# Designing a minibinder against a bacterial CHAP domain

How can a small helical protein grip a surface made largely of loops, where greasy side chains lie beside charged ones? Our target, a bacterial CHAP domain-containing protein, poses this problem: burying hydrocarbon is favorable, but a polar group stripped of water needs a new partner.

Target sequence: MGRCPETSTRQTLRHIYTAEIGVREFTGHNDGARVQEYLQYVNLRGNFSYCGAFVCWNLGKAGINNPKNGWAPALFPANRVIWTRNTATDRGVIKIGDVFGIYFSELKRIGHCGFVDQWDGTWCITVEGNTSNPIRAGPSAQGVYKKKRLIKTIYQVADWITTKK

Starting binder, 88 residues: QLALFQRATDPLSQYRFLKVYGKEAGFTDEEVLDLVSAPDPADLKKRVKSVLKKKGFSDEQIKDAQDILDKYPGDYGIFFLIQNILEQ

This is the structural model for those sequences.
């Protein structure tokens, strides 16, 4: 059978965000030429936090509707959320290119986001900006990385790709 | 203050900064937490309006804060609205 348009879109998105792996900040203070490109997509200039901007920039490059907002909670409107930790959900299979969010208990909301690259029931593989190199910590190591995370540490997953009627 | 705020590269450090900075502008810790814990941009705008109304800010000051939130996302919007209040 031929590949459906959504599957092709998800593979295109995956190629786009995978190409960004290894982008580094200059000083670890949300700087760098590529980081500024992510921020400019969401109409920001300067050393702003960019995990949400990174997500929006990649969705936009793939031609996918997105909020054009660099604030992580903006990626999780109720009508896009397909999975929430510790709830029963029949709404869907989490797929390549879905957006995960991390809950920060002190803030009582999502404080970080990125892409799901793989989801296997216990672990997920992610691609995210505004994060540290998994091998090496420190401000100069911050940028765009592929990471392995326990699914129990993920709060929500949003699907920006599937067309809704 | 912006340069200092931007050195806080994570949301928890930004929240801790905003508690101290908000206190200078007359916000309680509870009010700052109410703002930073908004679950989405529309809810943040609603909470800012509610907090500012209760504190006696004018309709013009509330509109200025709303315009700031339209331009700057989340915690940065909160930072700039506090700065705007302090500069008046």
């Amino acid at each position: 059978m031929g590949r459906c348009p959504e599957t092709s879109t998800r593979q295109t998105l995956r190629h786009i965000y995978t190409a960004e792996i290894g982008v580094r900040e200059f000083t670890g203070h949300n700087d760098g030429a590529r980081v500024q490109e992510y921020l400019q997509y969401v109409n920001l200039r300067g050393n702003f936090s960019y995990c949400g901007a990174f997500v929006c920039w990649n969705l936009g490059k793939a031609g996918i509707n997105n909020p054009k907002n660099g604030w992580a909670p903006a990626l999780f409107p109720a009508n896009r959320v397909i999975w929430t930790r510790n709830t029963a959900t029949d709404r869907g299979v989490i797929k390549i290119g879905d957006v995960f969010g991390i809950y920060f208990s002190e803030l009582k909301r999502i404080g970080h986001c990125g892409f799901v690259d793989q989801w296997d029931g216990t672990w997920c593989i992610t691609v995210e900006g505004n994060t540290s190199n998994p091998i090496r910590a420190g401000p100069s190591a911050q940028g765009v990385y592929k990471k392995k995370r326990l699914i129990k540490t993920i709060y929500q997953v949003a699907d920006w790709i599937t067309t809704k009627k | 203050q912006l340069a200092l705020f931007q050195r806080a590269t994570d949301p928890l450090s930004q929240y801790r900064f905003l508690k101290v900075y908000g206190k200078e502008a007359g916000f309680t810790d509870e009010e700052v937490l109410d703002l930073v814990s908004a679950p989405d941009p529309a809810d943040l705008k609603k909470r800012v309006k509610s907090v500012l109304k209760k504190k006696g800010f004018s309709d013009e000051q509330i509109k200025d804060a709303q315009d700031i939130l339209d331009k700057y996302p989340g915690d940065y919007g909160i930072f700039f609205l506090i700065q705007n209040i302090l500069e008046q």

All structures and effects here come from a prediction model, and real binding may differ. Each step makes one or two swaps in the best design so far.

## Step 1: p.Leu12Ala and p.Ser37Ala

Binder Leu12, in helix 2, rests against target Phe104, Glu106 and Leu107, while Ser37, in helix 3, grazes target Leu107, Lys108 and Arg109. Changing both to alanine is predicted to weaken binding. No reliable complex emerges. Lost hydrophobic bulk at position 12 is a plausible cause, though either swap could be responsible.

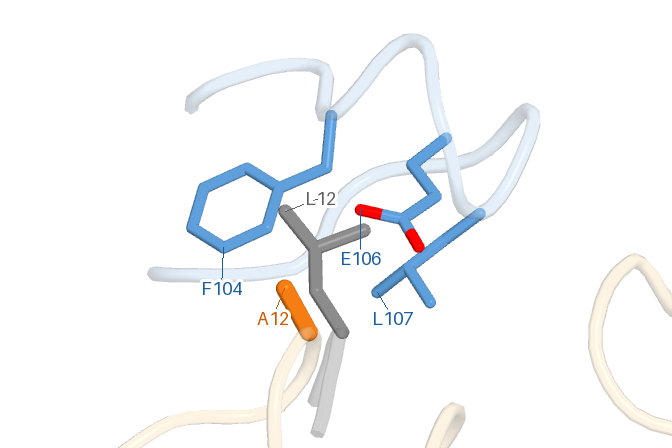
The p.Leu12Ala swap beside target Phe104, Glu106 and Leu107, with the old side chain gray, the new one orange and target residues blue. Dashes in these pictures mark polar contacts in a single prediction; a bond that most other predictions lack is treated as absent in the text.

## Step 2: p.Ala38Gly

Binder loop residue Ala38 only brushes target Trp71 and Arg109. With glycine here, the binder should bind less avidly than the best design so far. Its placement becomes uncertain, perhaps because glycine loosens the loop.

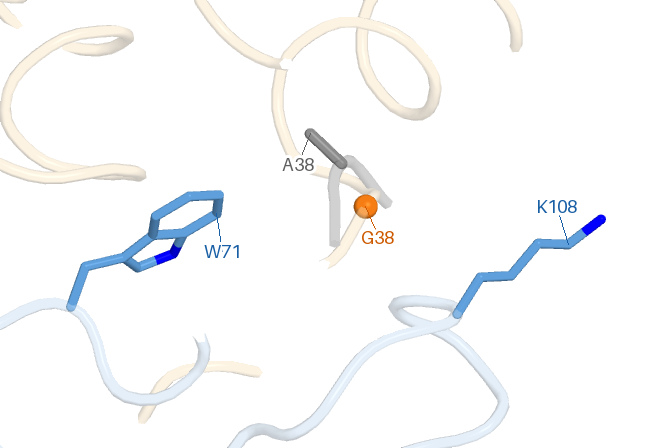
The p.Ala38Gly swap with target Trp71 and Lys108.

## Step 3: p.Gln6Asp and p.Asp75Ser

Binder Gln6, in helix 1, skims target Gly46, Asn47 and Phe48; Asp75, in helix 6, forms a salt bridge with target Arg109. With both swaps in place, predicted engagement is far worse. The model cannot settle on an arrangement. Serine cannot balance arginine's charge, but the new aspartate may also contribute.

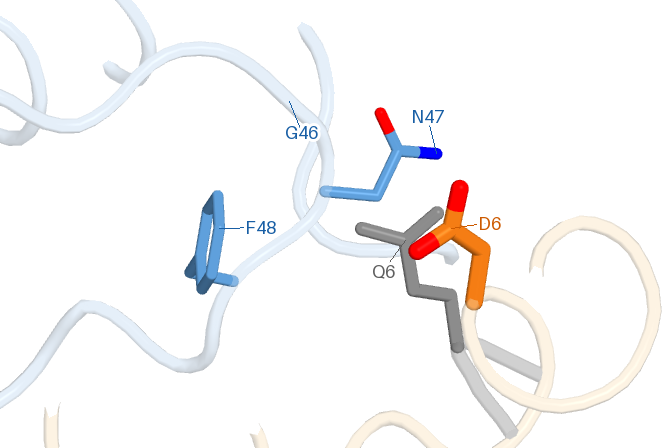
The p.Gln6Asp swap with target Gly46, Asn47 and Phe48.

## Step 4: p.Leu33Val and p.Tyr76Phe

Binder Leu33, in helix 3, lightly touches target Glu106 and Lys108. Tyr76, in helix 6, lies against target Phe48 and hydrogen-bonds to the backbone of Ser49. When these swaps are introduced, the modelled complex is much weaker, with no dependable geometry. Phenylalanine lacks tyrosine's hydroxyl, so a lost hydrogen bond is a likely but unisolated cause.

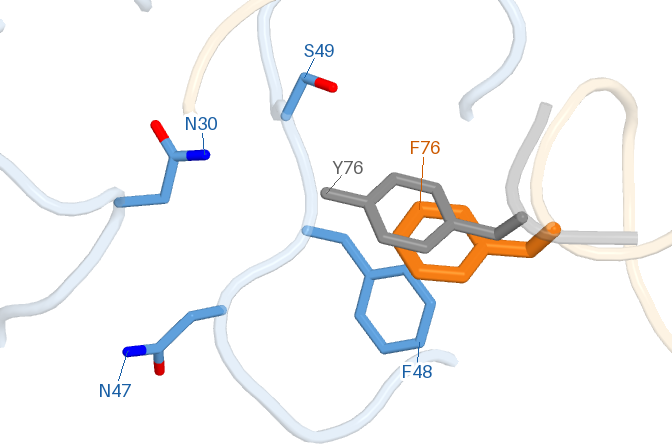
The p.Tyr76Phe swap with target Asn30, Asn47, Phe48 and Ser49.

## Step 5: p.Pro11Glu and p.Ser37Asn

Binder Pro11, in helix 2, nestles against target Phe104, Leu107 and Gly111, and Ser37 has only glancing contacts around target Lys108. Checked in silico, the pair looks like a downgrade. The new contacts cannot be read reliably. A charge probably suits this nonpolar patch poorly, although asparagine may share the blame.

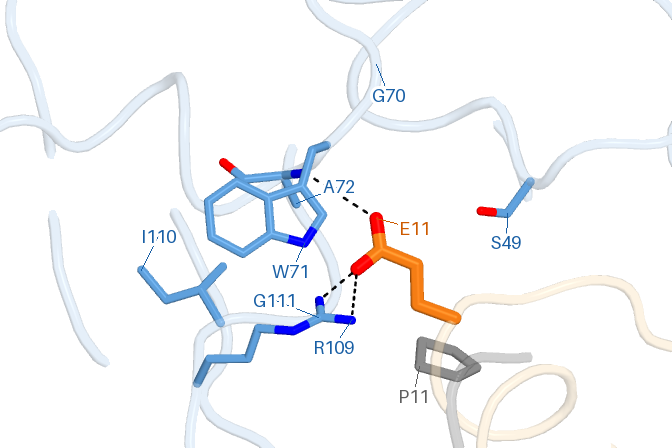
The p.Pro11Glu swap with target residues including Trp71, Arg109 and Gly111.

## Step 6: p.Gln6Ser

Binder Gln6 sits at the fringe of target Gly46, Asn47 and Phe48. Serine is predicted to have little effect on binding. It touches target Asn47, apparently too small a gain to matter, and we keep the starting design.

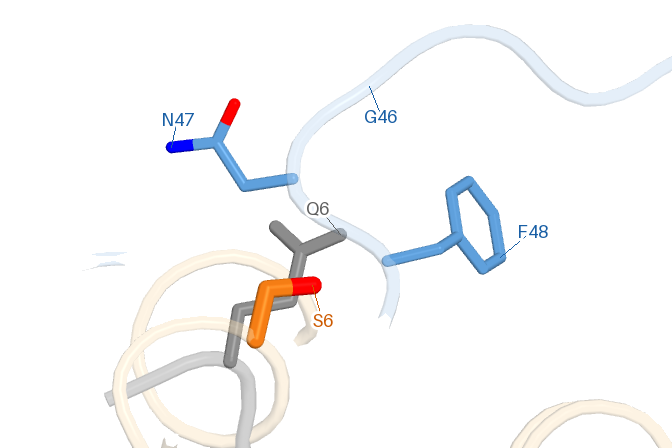
The p.Gln6Ser swap with target Gly46, Asn47 and Phe48.

## Step 7: p.Thr9Asp

Binder loop residue Thr9 leans on target His29. The aspartate version should bind more avidly than the best design so far. Asp9 hydrogen-bonds to that histidine, and its carboxylate, a good acceptor, probably explains the gain. This swap is carried forward.

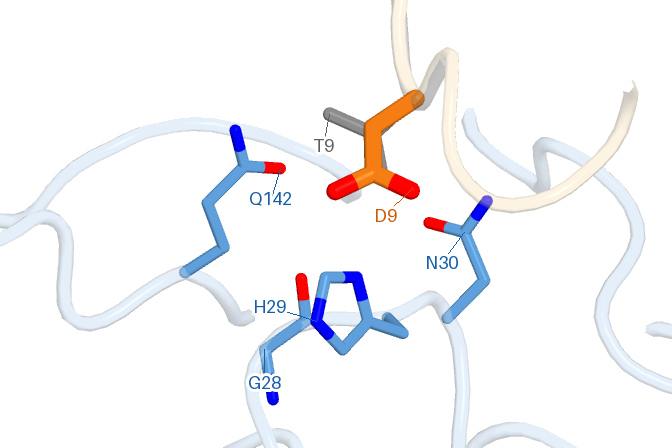
The p.Thr9Asp swap with target Gly28, His29, Asn30 and Gln142.

## Step 8: p.Pro73Val and p.Tyr76His

The binder's loop residue Pro73 now contacts the target's Leu44 and Trp71, while binder Tyr76 holds target Phe48 and Ser49. With valine and histidine in place, the target is expected to be engaged far less well. No trustworthy docking remains. Valine may relax the loop, and histidine may not reach the Ser49 backbone; we cannot separate the two effects.

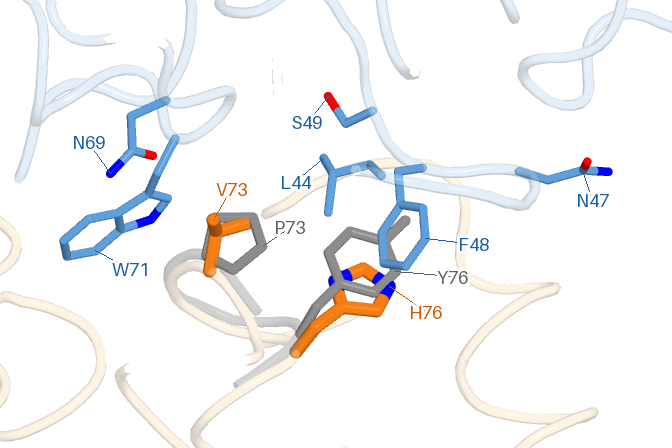
The p.Pro73Val and p.Tyr76His swaps with target residues including Leu44, Phe48, Ser49 and Trp71.

## Step 9: p.Arg7Asn and p.Leu44Tyr

Binder Arg7, in helix 1, grazes target His29, and the binder's Leu44, in helix 4, presses against target Trp71. Introducing both swaps makes the predicted complex much weaker. Its geometry is unresolved. Tyrosine may crowd the tryptophan, though losing arginine could also matter.

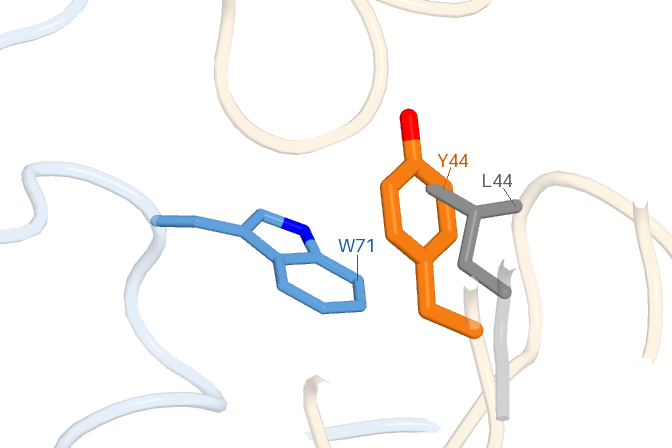
The p.Leu44Tyr swap with target Trp71.

## Step 10: p.Tyr15Arg

Binder Tyr15, in helix 2, covers target Glu106 and Leu107. In silico, arginine looks like a large downgrade. The model finds no convincing fit, despite the chance of a salt bridge with Glu106. A flexible, charged chain probably covers leucine less well than an aromatic ring does.

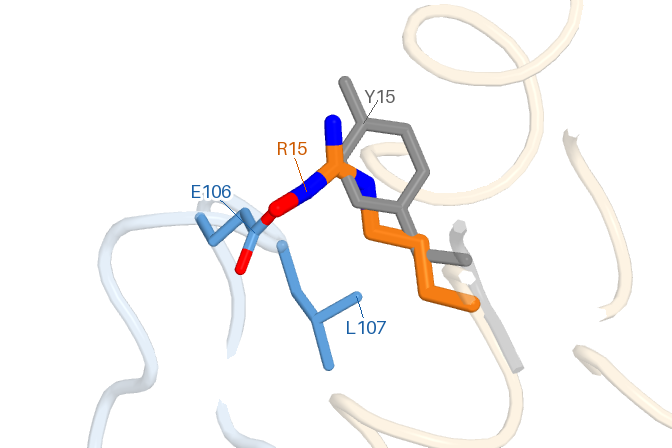
The p.Tyr15Arg swap with target Glu106 and Leu107.

## Step 11: p.Gln14Ser and p.Val36Phe

Binder Gln14, in helix 2, just reaches target Ser49, and Val36, in helix 3, makes a backbone hydrogen bond to target Arg109. Together the swaps are predicted to weaken binding greatly, leaving the binder's position in doubt. A bulky ring might displace that backbone, but the serine is not tested separately.

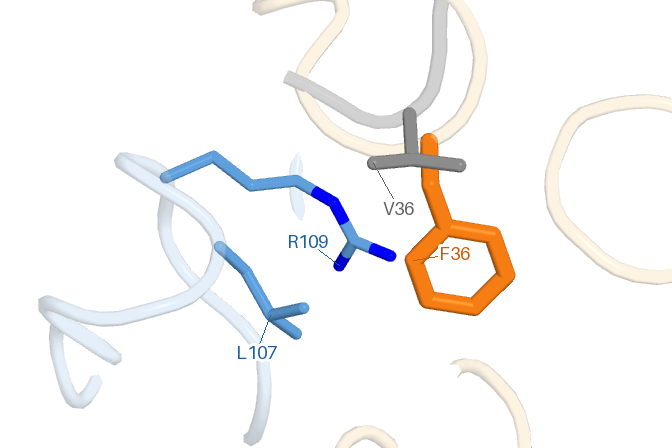
The p.Val36Phe swap with target Leu107 and Arg109.

## Step 12: p.Leu12Ile and p.Val36Ile

Binder Leu12 meets target Phe104, Glu106 and Leu107, while Val36 bonds through its backbone to target Arg109. The binder with two isoleucines should bind more avidly than the best design so far. Ile12 retains the same partners, Ile36 keeps its hydrogen bond and also reaches target Leu107, and binder Pro11 picks up contact with that leucine. Snugger packing around Leu107 is the likely reason, though neither swap can claim it alone. Both are kept.

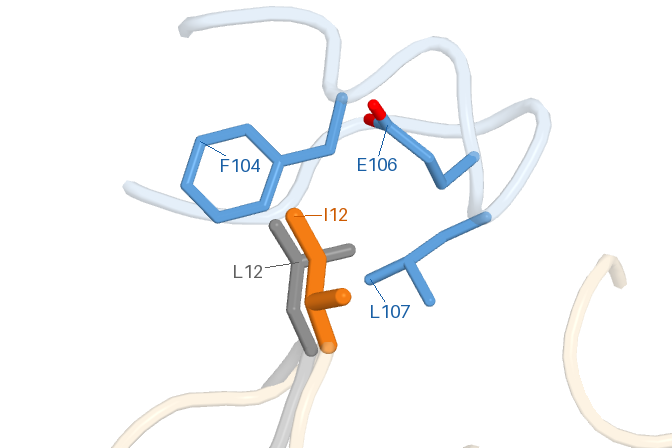
The p.Leu12Ile swap with target Phe104, Glu106 and Leu107.

## Step 13: p.Ile12Met

Binder Ile12 sits against target Phe104, Glu106 and Leu107. With methionine in place, computed engagement is worse. Met12 touches the same residues, but binder Pro11 loses target Leu107. A branched side chain may hold this cluster together better than a long, flexible one.

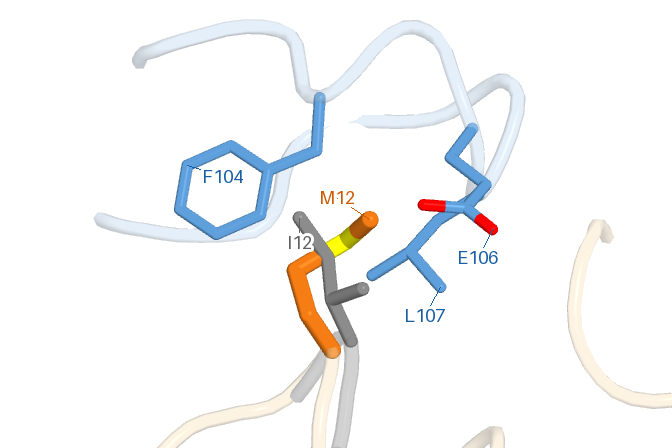
The p.Ile12Met swap with target Phe104, Glu106 and Leu107.

## Step 14: p.Asp40His and p.Gln83Asn

Binder loop residue Asp40 brushes the target's Trp71 and Pro73; binder Gln83, in helix 6, has no consistent target contact. When both swaps are introduced, the modelled complex is tighter. His40 settles against target Pro77, while Asn83 still lacks a steady partner. Ring-to-ring packing is a plausible explanation, although an indirect effect of Asn83 remains possible. Both go forward.

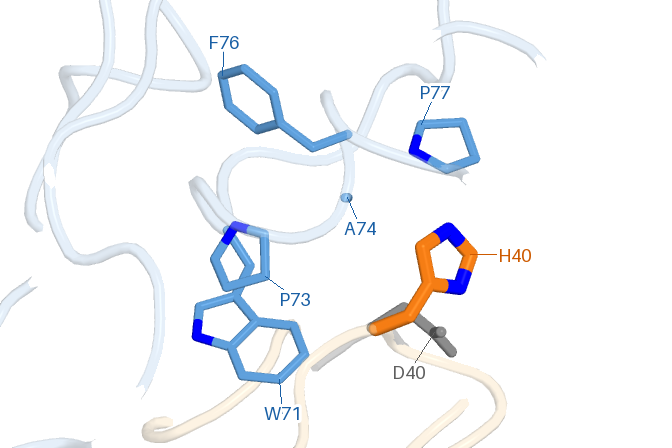
The p.Asp40His swap with target Trp71, Pro73, Ala74, Phe76 and Pro77.

## Step 15: p.Ser37Glu

Binder Ser37 now rests against target Lys108. Checked in silico, glutamate looks like a major downgrade. Glu37 keeps that contact and adds a salt bridge to the lysine, yet binder Asp9 loses its packing against target His29. The binder may shift to accommodate the new pair, but the contacts do not explain so large a drop.

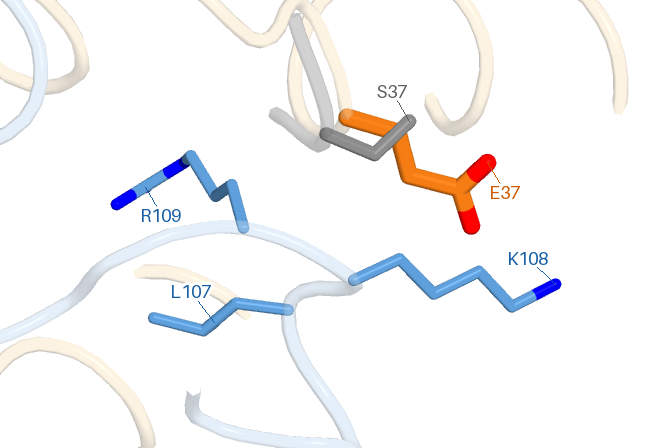
The p.Ser37Glu swap with target Leu107, Lys108 and Arg109.

## Step 16: p.Gln6Phe

Binder Gln6 still only skims target Gly46, Asn47 and Phe48. Phenylalanine is predicted to improve binding. Its ring lies against target Asn47 and Phe48, and binder Tyr76 gains another hydrogen bond to target Ser49. A broad aromatic face probably covers this loop as small polar side chains cannot. The swap is kept.

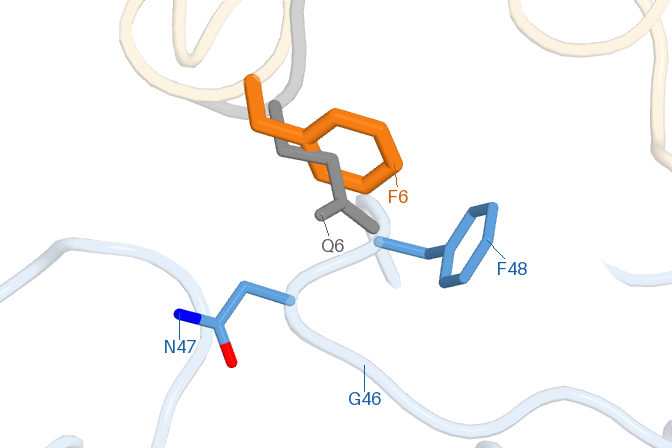
The p.Gln6Phe swap with target Gly46, Asn47 and Phe48.

## The resulting design

The best design overall carries p.Gln6Phe, p.Thr9Asp, p.Leu12Ile, p.Val36Ile, p.Asp40His and p.Gln83Asn. It is predicted to bind far better than the starting design, and its interface is modelled with confidence.

Final sequence: QLALFFRADDPISQYRFLKVYGKEAGFTDEEVLDLISAPHPADLKKRVKSVLKKKGFSDEQIKDAQDILDKYPGDYGIFFLINNILEQ

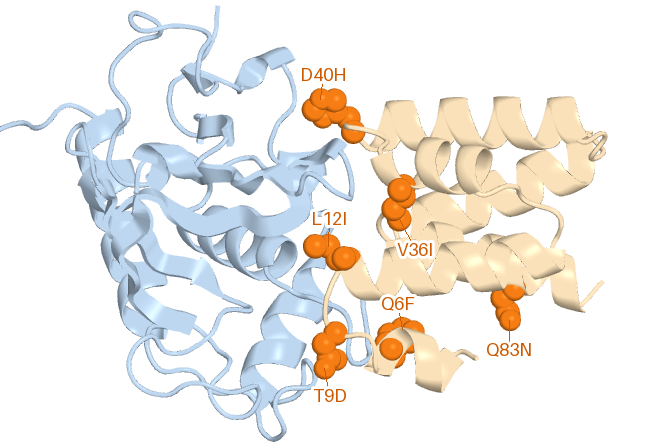
The final complex, with the target pale blue, the binder pale orange and side chains that differ from the start shown as orange spheres.

## What this target wants

The predictions favor a close-fitting hydrophobic cluster around target Phe104 and Leu107: proline at binder position 11, branched aliphatic side chains at 12 and 36, and tyrosine at 15. Target Phe48 is best met by aromatic rings, from binder Phe6, Tyr72 and Tyr76, the last also hydrogen-bonding to target Ser49. Target Trp71 is covered by the binder's compact, nonpolar Pro41, Leu44 and Pro73.

The favored polar groups have specific partners. Binder Asp9 pairs with target His29, Arg16 with target Glu106, and Asp75 with target Arg109, which also bonds to the backbone of binder Ile36. Binder His40 lies against target Phe76 and Pro77 and hydrogen-bonds to the backbone of the target's Pro73 and Phe76.

Single swaps argue against methionine at binder position 12, arginine at 15, glutamate at 37 and glycine at 38, so a nearby opposite charge is not reason enough to add a charged residue. Paired swaps suggest, less firmly, avoiding charge at 11, alanine at 12 and large rings at 36 or 44, and leaving binder Pro73, Asp75 and Tyr76 intact.